Target, a thioredoxin from Planctomycetales: MNAINVNGTNFKEQVELANGPVLVDFWAPWCGPCRAMTGVVDEVAEAMDGQARVVKANVDETGSAAARYGIQAIPAFLVLEGGEVKERLTGVVTRETILDALRAHLSS

Starting binder, a 124-residue nanobody: QVQLVESGGGLVQAGGSLRLSCAASRRGFSLYSYAWFRQAPGKEREFVAKIGLSGSSTTYGDSVKGRFTISRDNAEYLVYLQMDSLKPEDTAVYYCAALRLIETPDRTFMELYWGQGTQVTVSS

Predicted structure:
Amino acid sequence: MNAINVNGTNFKEQVELANGPVLVDFWAPWCGPCRAMTGVVDEVAEAMDGQARVVKANVDETGSAAARYGIQAIPAFLVLEGGEVKERLTGVVTRETILDALRAHLSS
Amino acid sequence: QVQLVESGGGLVQAGGSLRLSCAASRRGFSLYSYAWFRQAPGKEREFVAKIGLSGSSTTYGDSVKGRFTISRDNAEYLVYLQMDSLKPEDTAVYYCAALRLIETPDRTFMELYWGQGTQVTVSS
């Protein structure tokens, strides 16, 4: 299962109101480092299928969410639960770094 | 922090011209690439034009190529978008952006600053 794309109309329902932890990848199509992470994010989504939701939030379509969470550099990877930031990773990171951040918040 | 203030938007008839300006922070002006993006209601934000650090490298979106020209004035810390042969489909909020790739031994990311936008409305 690949990561799900969200936009400004479904961000709240898919991310903030989701049960359990959500990984949000804030990205943009014009951002080179972000594009380099696409495969990694899809791998994380596949590994976490059934355990945590993984979404991609294109900052061009999720401007109010990006502003609320203080996104001023991309890619940015947030672990959210109930709208609360549990982890924040900025820039290109490894698959294992993202997986570790998510696993820290599973099955509470 | 880079601050960006767009101006020059307004209402114009199809076939007309308009020039947008973006006043950028003086500090570090030459370290950034600058771009214009636009967003019509209910649509994705669309790339319009980008200008590199020296001003010699420019790139345009397909829908505006040949009609729009981006430029920068390093002495006055201004970025311009000259829009000619305007069409109703050019109606959008236009955003100036400052872009810088940051590479350190530990981190790689794109620094991103947006202006607040200026409305351009092209009447048929």
């Amino acid at each position: 299962m690949n990561a799900i794309n969200v936009n400004g109309t479904n961000f709240k329902e898919q991310v903030e109101l989701a049960n359990g932890p959500v990984l949000v990848d804030f990205w943009a199509p014009w951002c080179g480092p972000c594009r380099a992470m696409t495969g990694v994010v899809d791998e994380v989504a596949e590994a976490m299928d059934g355990q945590a939701r993984v979404v991609k939030a294109n900052v061009d379509e999720t401007g109010s969410a990006a502003a609320r969470y203080g996104i001023q550099a991309i890619p940015a990877f947030l672990v959210l639960e109930g709208g609360e930031v549990k982890e924040r990773l900025t820039g290109v990171v490894t698959r294992e770094t993202i997986l570790d951040a998510l696993r820290a918040h599973l099955s509470s | 922090q880079v601050q960006l203030v767009e101006s020059g938007g307004g209402l114009v008839q199809a076939g007309g011209s308009l020039r947008l300006s973006c006043a950028a922070s003086r500090r570090g002006f030459s370290l950034y690439s600058y771009a214009w993006f636009r967003q019509a209601p209910g649509k994705e934000r669309e790339f319009v034009a980008k200008i590199g650090l020296s001003g010699s490298s420019t790139t345009y979106g397909d829908s505006v190529k040949g009609r729009f020209t981006i430029s920068r004035d390093n002495a006055e810390y201004l970025v311009y978008l000259q829009m000619d042969s305007l069409k109703p489909e050019d109606t959008a909020v236009y955003y100036c952006a400052a872009l810088r790739l940051i590479e350190t031994p530990d981190r790689t990311f794109m620094e991103l600053y947006w202006g607040q936008g200026t409305q351009v409305t092209v009447s048929s």

The site comprises the target's Trp30–Pro33, Gln72–Pro75 and Thr90–Val92 segments, flanked by Gly8 and Val59–Ser64. The binder approaches it mainly through its CDR3 loop, with support from framework residues Phe37, Glu44 and Arg45. Numbering is sequential along each chain and follows no antibody scheme. Every structure and outcome comes from computational prediction, with no laboratory measurement.

## Trial 1

Combining p.Arg107Asn, p.Phe109Asp and p.Leu112Glu greatly weakens predicted binding. In the parent sequence, Phe109 rests on target Ala73 and Leu112 on target Trp30, while Arg107 only grazes target Thr90. The variant has no reliable pose, plausibly because carboxylates are costly to bury against nonpolar surfaces.

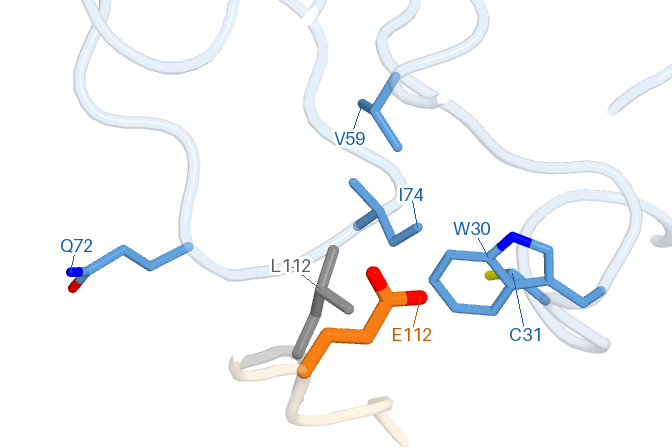
p.Leu112Glu is overlaid on the parent pose near target Trp30 and Ile74, with the old side chain gray, the new one orange and target residues blue. The close-ups each come from a single predicted structure, whose polar contacts are dashed; only those that persist from model to model count as bonds in the text.

## Trial 2

Engineered into the parent sequence, p.Leu99Arg, p.Arg107Ser and p.Phe109Asn sharply loosen predicted binding. No dependable complex emerges. Leu99 and Phe109 cover target Trp30 and Ala73, respectively, and charged or polar replacements probably do so poorly.

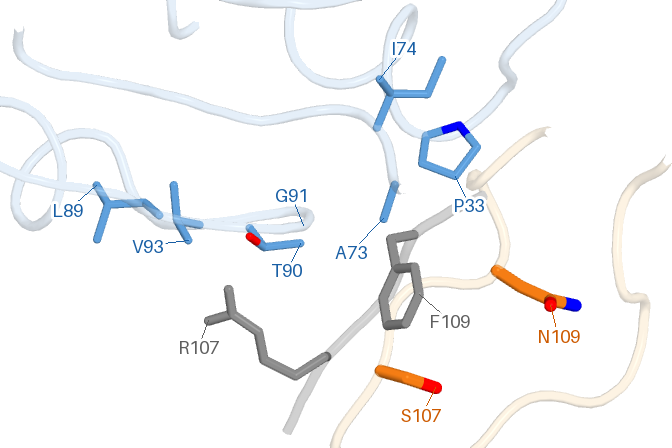
p.Phe109Asn and p.Arg107Ser are overlaid on the parent pose near target Ala73 and Thr90.

## Trial 3

The set p.Phe109Leu, p.Met110Ile and p.Glu111Arg seems to help binding in the model, and becomes the parent sequence. Leu109 keeps target Ala73 and adds Gly91. Ile110 retains the packing on target Cys31 and the backbone hydrogen bond to Ile74, and also reaches Pro33. Arg111 stays peripheral.

Binder Glu44 sheds a like-charge approach to target Glu61, meets Gly8 and hydrogen-bonds to the Gly63 and Ser64 backbone, while binder Arg45 leaves target Asp60. Better aliphatic fit and reduced repulsion may both contribute, but no substitution is isolated.

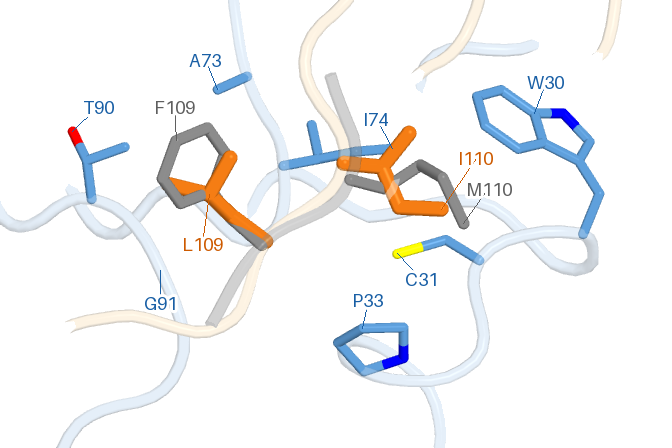
p.Met110Ile and p.Phe109Leu are shown with target Cys31, Pro33, Ala73 and Gly91.

## Trial 4

Together, p.Ser30Gly, p.Thr108Val and p.Leu112Ile leave predicted binding essentially unchanged, so the parent sequence stays. Binder position 30, in CDR1, makes no stable contact. Val108, shaped much like threonine, preserves the packing on target Pro33 and Val92 and the backbone bond to Val92.

Leu112 in the current parent touches target Trp30 and Gln72–Ile74 and bonds to the Gln72 backbone. Ile112 keeps that bond but gives up Trp30 and Ala73, while binder Arg45 picks up target Gly63.

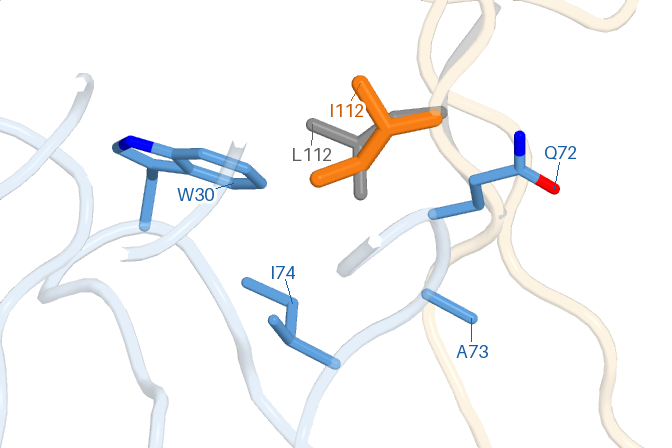
p.Leu112Ile is shown with target Trp30, Gln72, Ala73 and Ile74.

## Trial 5

Introducing p.Leu101Trp, p.Leu109Lys, p.Arg111Ile and p.Leu112Glu markedly loosens predicted binding, leaving no credible pose. Charges replace two packing leucines, and a bulky indole replaces the leucine on target Pro33. Either desolvation or crowding could be responsible.

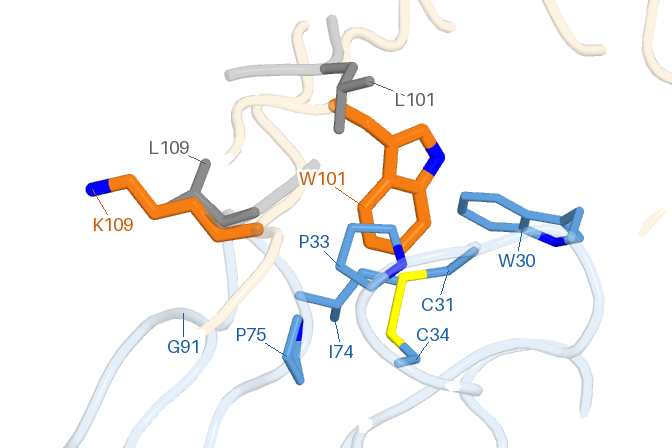
p.Leu109Lys and p.Leu101Trp are overlaid on the parent pose near target Pro33 and Gly91.

## Trial 6

The combination of p.Lys50Asn, p.Arg111His and p.Leu112Arg seems to hurt modelled binding badly. The binder cannot be placed reliably. Lys50, in CDR2, and Leu112 both lie against target Trp30 in the parent, so shortening one and charging the other may strip the indole of cover.

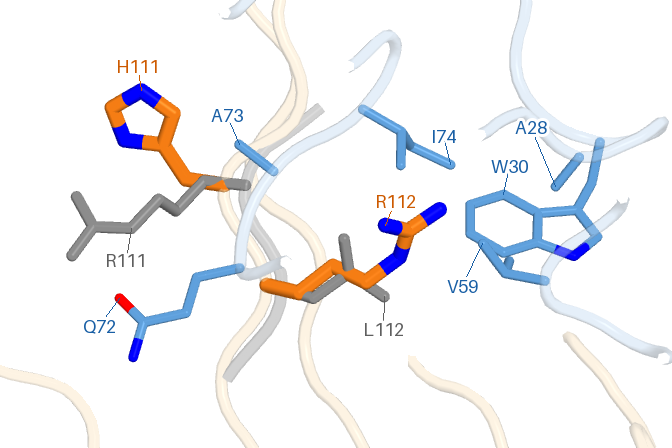
p.Leu112Arg and p.Arg111His are overlaid on the parent pose near target Trp30 and Gln72.

## Trial 7

Applying p.Leu99Pro, p.Leu101Tyr, p.Thr108Lys and p.Leu109Met greatly weakens predicted binding. All four positions pack on the target in the parent, and the variant's pose is unresolved. Proline may distort the base of CDR3, and lysine may be too long and polar for the space by target Pro33 and Val92.

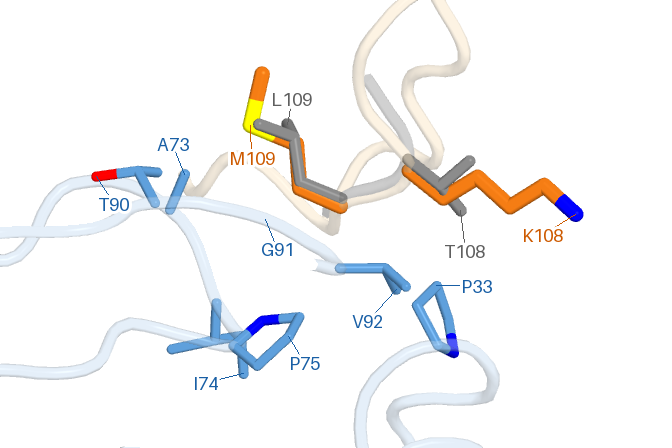
p.Leu109Met and p.Thr108Lys are shown with target Pro33, Gly91 and Val92.

## Trial 8

Built into the parent sequence, p.Leu99Glu, p.Leu109Glu and p.Leu112Arg severely loosen predicted binding. No trustworthy arrangement remains. Leucines facing target Trp30, Ala73 and Ile74 become charged, probably trading hydrophobic burial for a desolvation penalty.

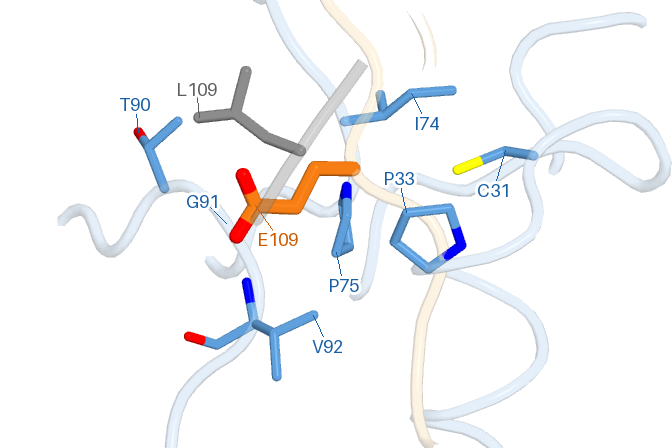
p.Leu109Glu is overlaid on the parent pose near target Pro75 and Gly91.

## Trial 9

The set p.Leu101Phe, p.Leu109Phe and p.Leu112Asp appears very harmful to predicted binding and yields no settled pose. Phe109 is accommodated in the starting design, so suspicion falls more on aspartate beside target Trp30 and Ile74, or on the larger ring at target Pro33.

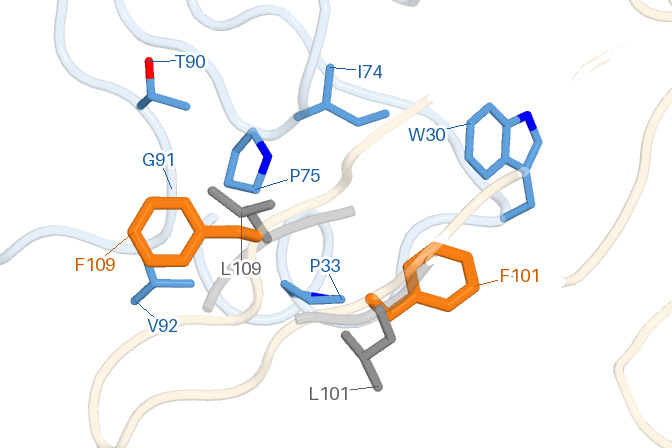
p.Leu109Phe and p.Leu101Phe are overlaid on the parent pose near target Pro33 and Gly91.

## Trial 10

Jointly, p.Leu99Asn, p.Thr108Ile and p.Arg111Gly weaken predicted binding substantially. The complex is poorly defined. Asparagine offers target Trp30 less nonpolar surface, isoleucine may crowd target Pro33 where valine fits, and glycine may make the loop too flexible.

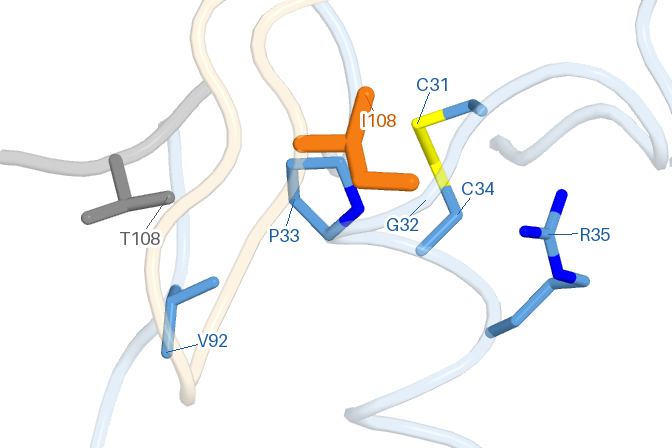
p.Thr108Ile is overlaid on the parent pose near target Pro33 and Val92.

## Trial 11

Added to the parent sequence, p.Leu109Met, p.Ile110Trp and p.Leu112Val sharply loosen predicted binding. No reliable pose is found even though all three residues remain hydrophobic, which suggests that shape also matters. Tryptophan may overfill the space that Ile110 occupies at target Cys31 and Pro33.

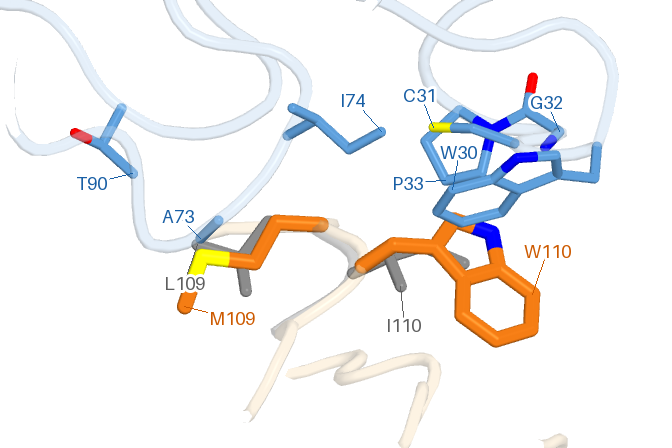
p.Ile110Trp and p.Leu109Met are shown with target Cys31, Pro33 and Ala73.

## Trial 12

The combination of p.Leu99Thr, p.Leu101Thr and p.Leu109Tyr seems to hurt computed binding severely, and the pose becomes uncertain. The shorter, more polar threonines probably cover target Trp30 and Pro33 less well. Tyrosine also brings a hydroxyl toward target Ala73 and Gly91.

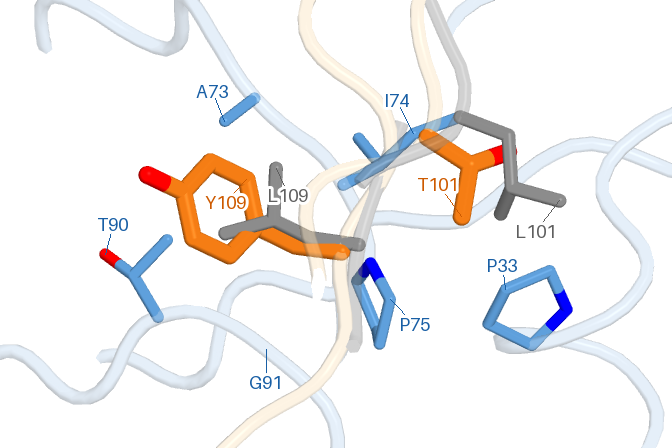
p.Leu109Tyr and p.Leu101Thr are shown with target Pro33, Ala73 and Gly91.

## Trial 13

Combining p.Leu109Trp, p.Ile110Asp and p.Leu112Asn greatly weakens predicted binding, with no convincing placement. In the parent, residues 110 and 112 pair with the backbone of target Ile74 and Gln72. Short polar side chains may shield those bonds poorly from water, and Trp109 adds considerable bulk.

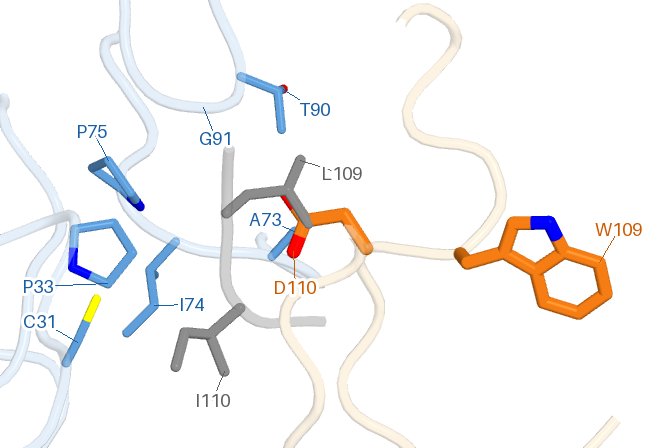
p.Leu109Trp and p.Ile110Asp are overlaid on the parent pose near target Cys31, Ala73 and Ile74.

## Trial 14

Engineered into the parent sequence, p.Leu99Arg, p.Thr108Met and p.Ile110Leu markedly loosen predicted binding. The model finds no firm pose. Arginine again replaces the leucine on target Trp30, although altered packing by binder residues 108 and 110 around target Pro33 could also contribute.

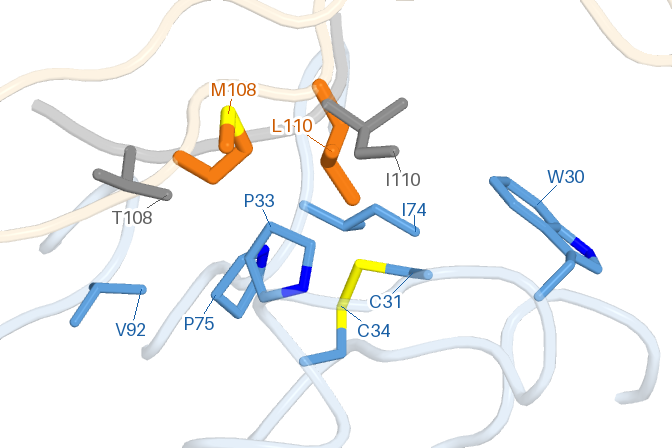
p.Ile110Leu and p.Thr108Met are overlaid on the parent pose near target Cys31, Pro33 and Val92.

## Trial 15

The set p.Leu99Tyr, p.Ile110Phe and p.Leu112Ala seems to hurt binding in the model. The pose shifts, and Tyr99 exchanges packing on target Trp30 for a hydrogen bond to Asp60. Ala112 disengages, while Phe110 largely takes its place, contacting target Trp30, Val59 and Ile71–Ile74 and bonding to the Gln72 backbone instead of Ile74.

Binder Leu101 moves from target Pro33 to Trp30, binder Glu103 engages target Gly32 and Pro33, and binder Glu44 loses target Gly8 and Gly63. The new contacts apparently do not repay the loss of the original backbone pairing.

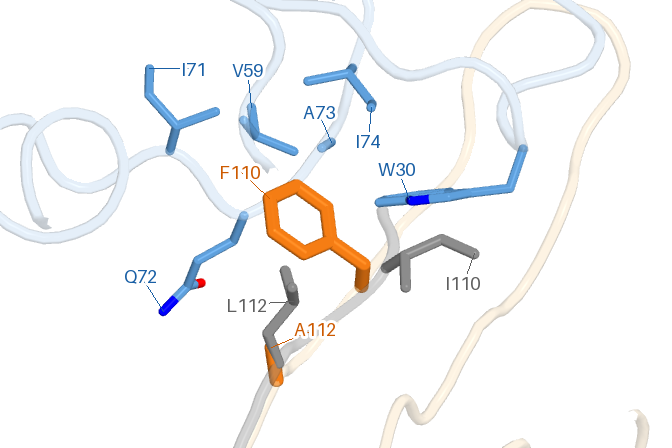
p.Ile110Phe and p.Leu112Ala are shown near target Trp30, Val59 and Gln72, with the parent overlaid on the variant's pose.

## Trial 16

Together, p.Leu109Val, p.Ile110Met and p.Arg111Glu weaken predicted binding. Val109 keeps target Ala73 and Gly91 and adds Ile74. Met110 retains Cys31 and the Ile74 backbone bond but trades Pro33 for packing on Ile74, and binder Leu112 loses target Ala73. Glu111 remains marginal. Positions 110 and 111 revert to their starting residues here, so the result is consistent with Ile110 or Arg111 contributing in trial 3.

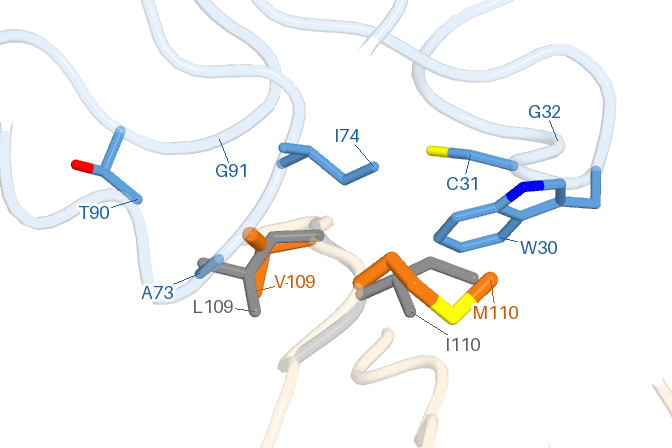
p.Ile110Met and p.Leu109Val are shown with target Cys31, Ala73, Ile74 and Gly91.

## Trial 17

Introducing p.Leu101Trp, p.Thr108Val, p.Arg111Tyr and p.Leu112Ile loosens predicted binding. The binder adopts a different pose, with Trp101 on target Trp30 instead of Pro33. Val108 moves to target Trp30 and Cys31 and bonds to the Ile74 backbone, while Tyr111 and Ile112 make no lasting contact. Because Val108 and Ile112 are tolerated in trial 4, the new aromatic residues are the likelier cause.

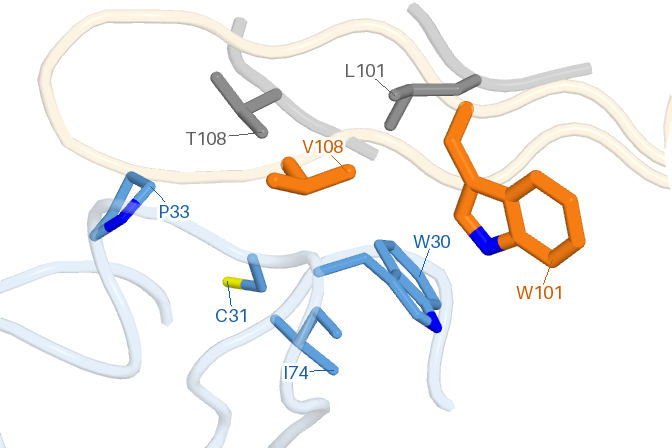
p.Thr108Val and p.Leu101Trp are shown near target Trp30, Cys31 and Pro33, with the parent overlaid on the variant's pose.

## Trial 18

The combination of p.Tyr34Phe, p.Thr108Val and p.Leu112Ile seems to help predicted binding and is carried forward. Val108 preserves threonine's contacts. Ile112 packs on target Trp30 and Ile74 and keeps the Gln72 backbone bond, though it no longer packs on Gln72 or Ala73. Binder Phe47 and Lys50 lose target Asp60 and Trp30, respectively.

Neither Tyr34 nor Phe34, in CDR1, touches the target steadily. The same CDR3 pair is neutral alongside p.Ser30Gly in trial 4, which suggests an indirect CDR1 effect, but the contacts do not explain the gain.

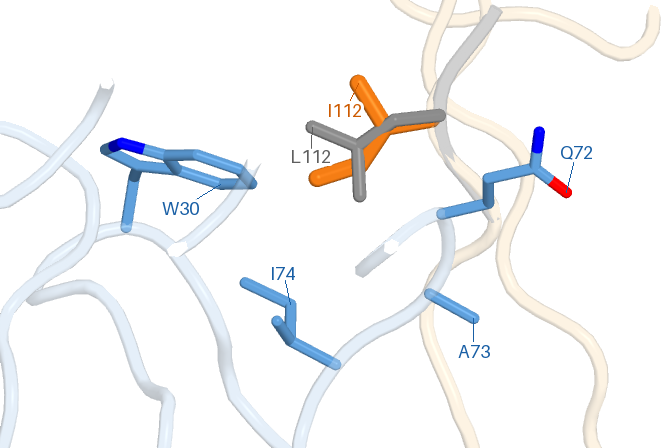
p.Leu112Ile is shown with target Trp30, Gln72, Ala73 and Ile74.

## Trial 19

Applying p.Ser33Glu, p.Ser56Arg, p.Arg100Leu and p.Arg107Gln strengthens predicted binding, and all four are retained. These binder positions, spread across the three CDRs, have no stable target contact before or after. Binder Phe47 regains target Asp60 and binder Lys50 regains target Trp30, so the benefit may come indirectly from loop positioning.

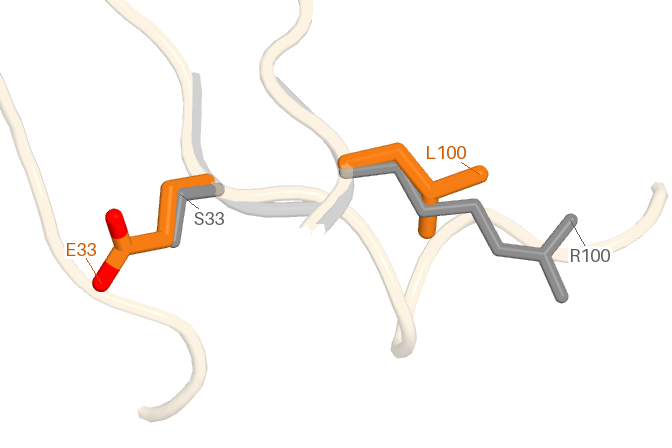
p.Ser33Glu and p.Arg100Leu are shown, with no target residue near enough to draw.

## Final design and target preferences

The best design combines the substitutions of trials 3, 18 and 19: QVQLVESGGGLVQAGGSLRLSCAASRRGFSLYEFAWFRQAPGKEREFVAKIGLSGRSTTYGDSVKGRFTISRDNAEYLVYLQMDSLKPEDTAVYYCAALLLIETPDQVLIRIYWGQGTQVTVSS

Its predicted binding is far better than that of the starting design, and its interface is modelled with moderate confidence.

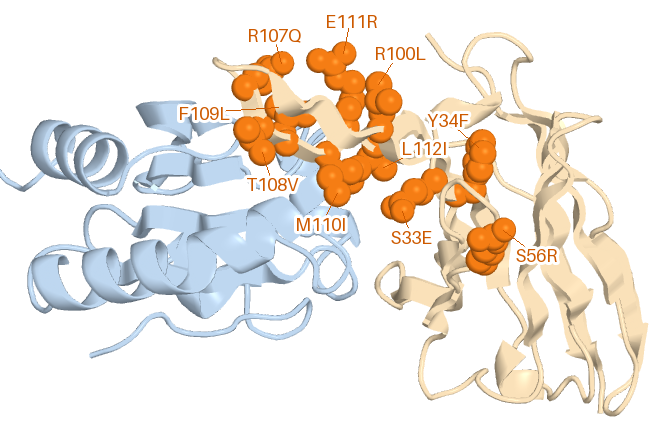
The whole final complex is shown with the target pale blue, the binder pale orange and side chains that differ from the start as orange spheres.

The predictions favor a CDR3 that hydrogen-bonds to exposed target backbone through medium-sized, aliphatic residues. Binder Val108 pairs with target Val92, Ile110 with Ile74, and Ile112 with Gln72. Their side chains, together with Leu101 and Leu109, cover target Trp30, Cys31, Pro33, Ala73, Ile74, Gly91 and Val92. Threonine at 108 and leucine at 112 also fit.

Target Trp30 is the hub, surrounded by binder Phe37, Phe47, Lys50, Leu99, Ile110 and Ile112. At the rim, binder Glu44 supplies hydrogen bonds to target Gly63 and Ser64, and position 111 accommodates a charged residue.

The predictions disfavor charged or strongly polar residues at binder positions 99, 109, 110 and 112, aromatics at 101 and 110, and long side chains at 108, although these all appear only in combinations. They favor preserving the aliphatic core and its backbone pairing while varying nearby positions that do not touch the target.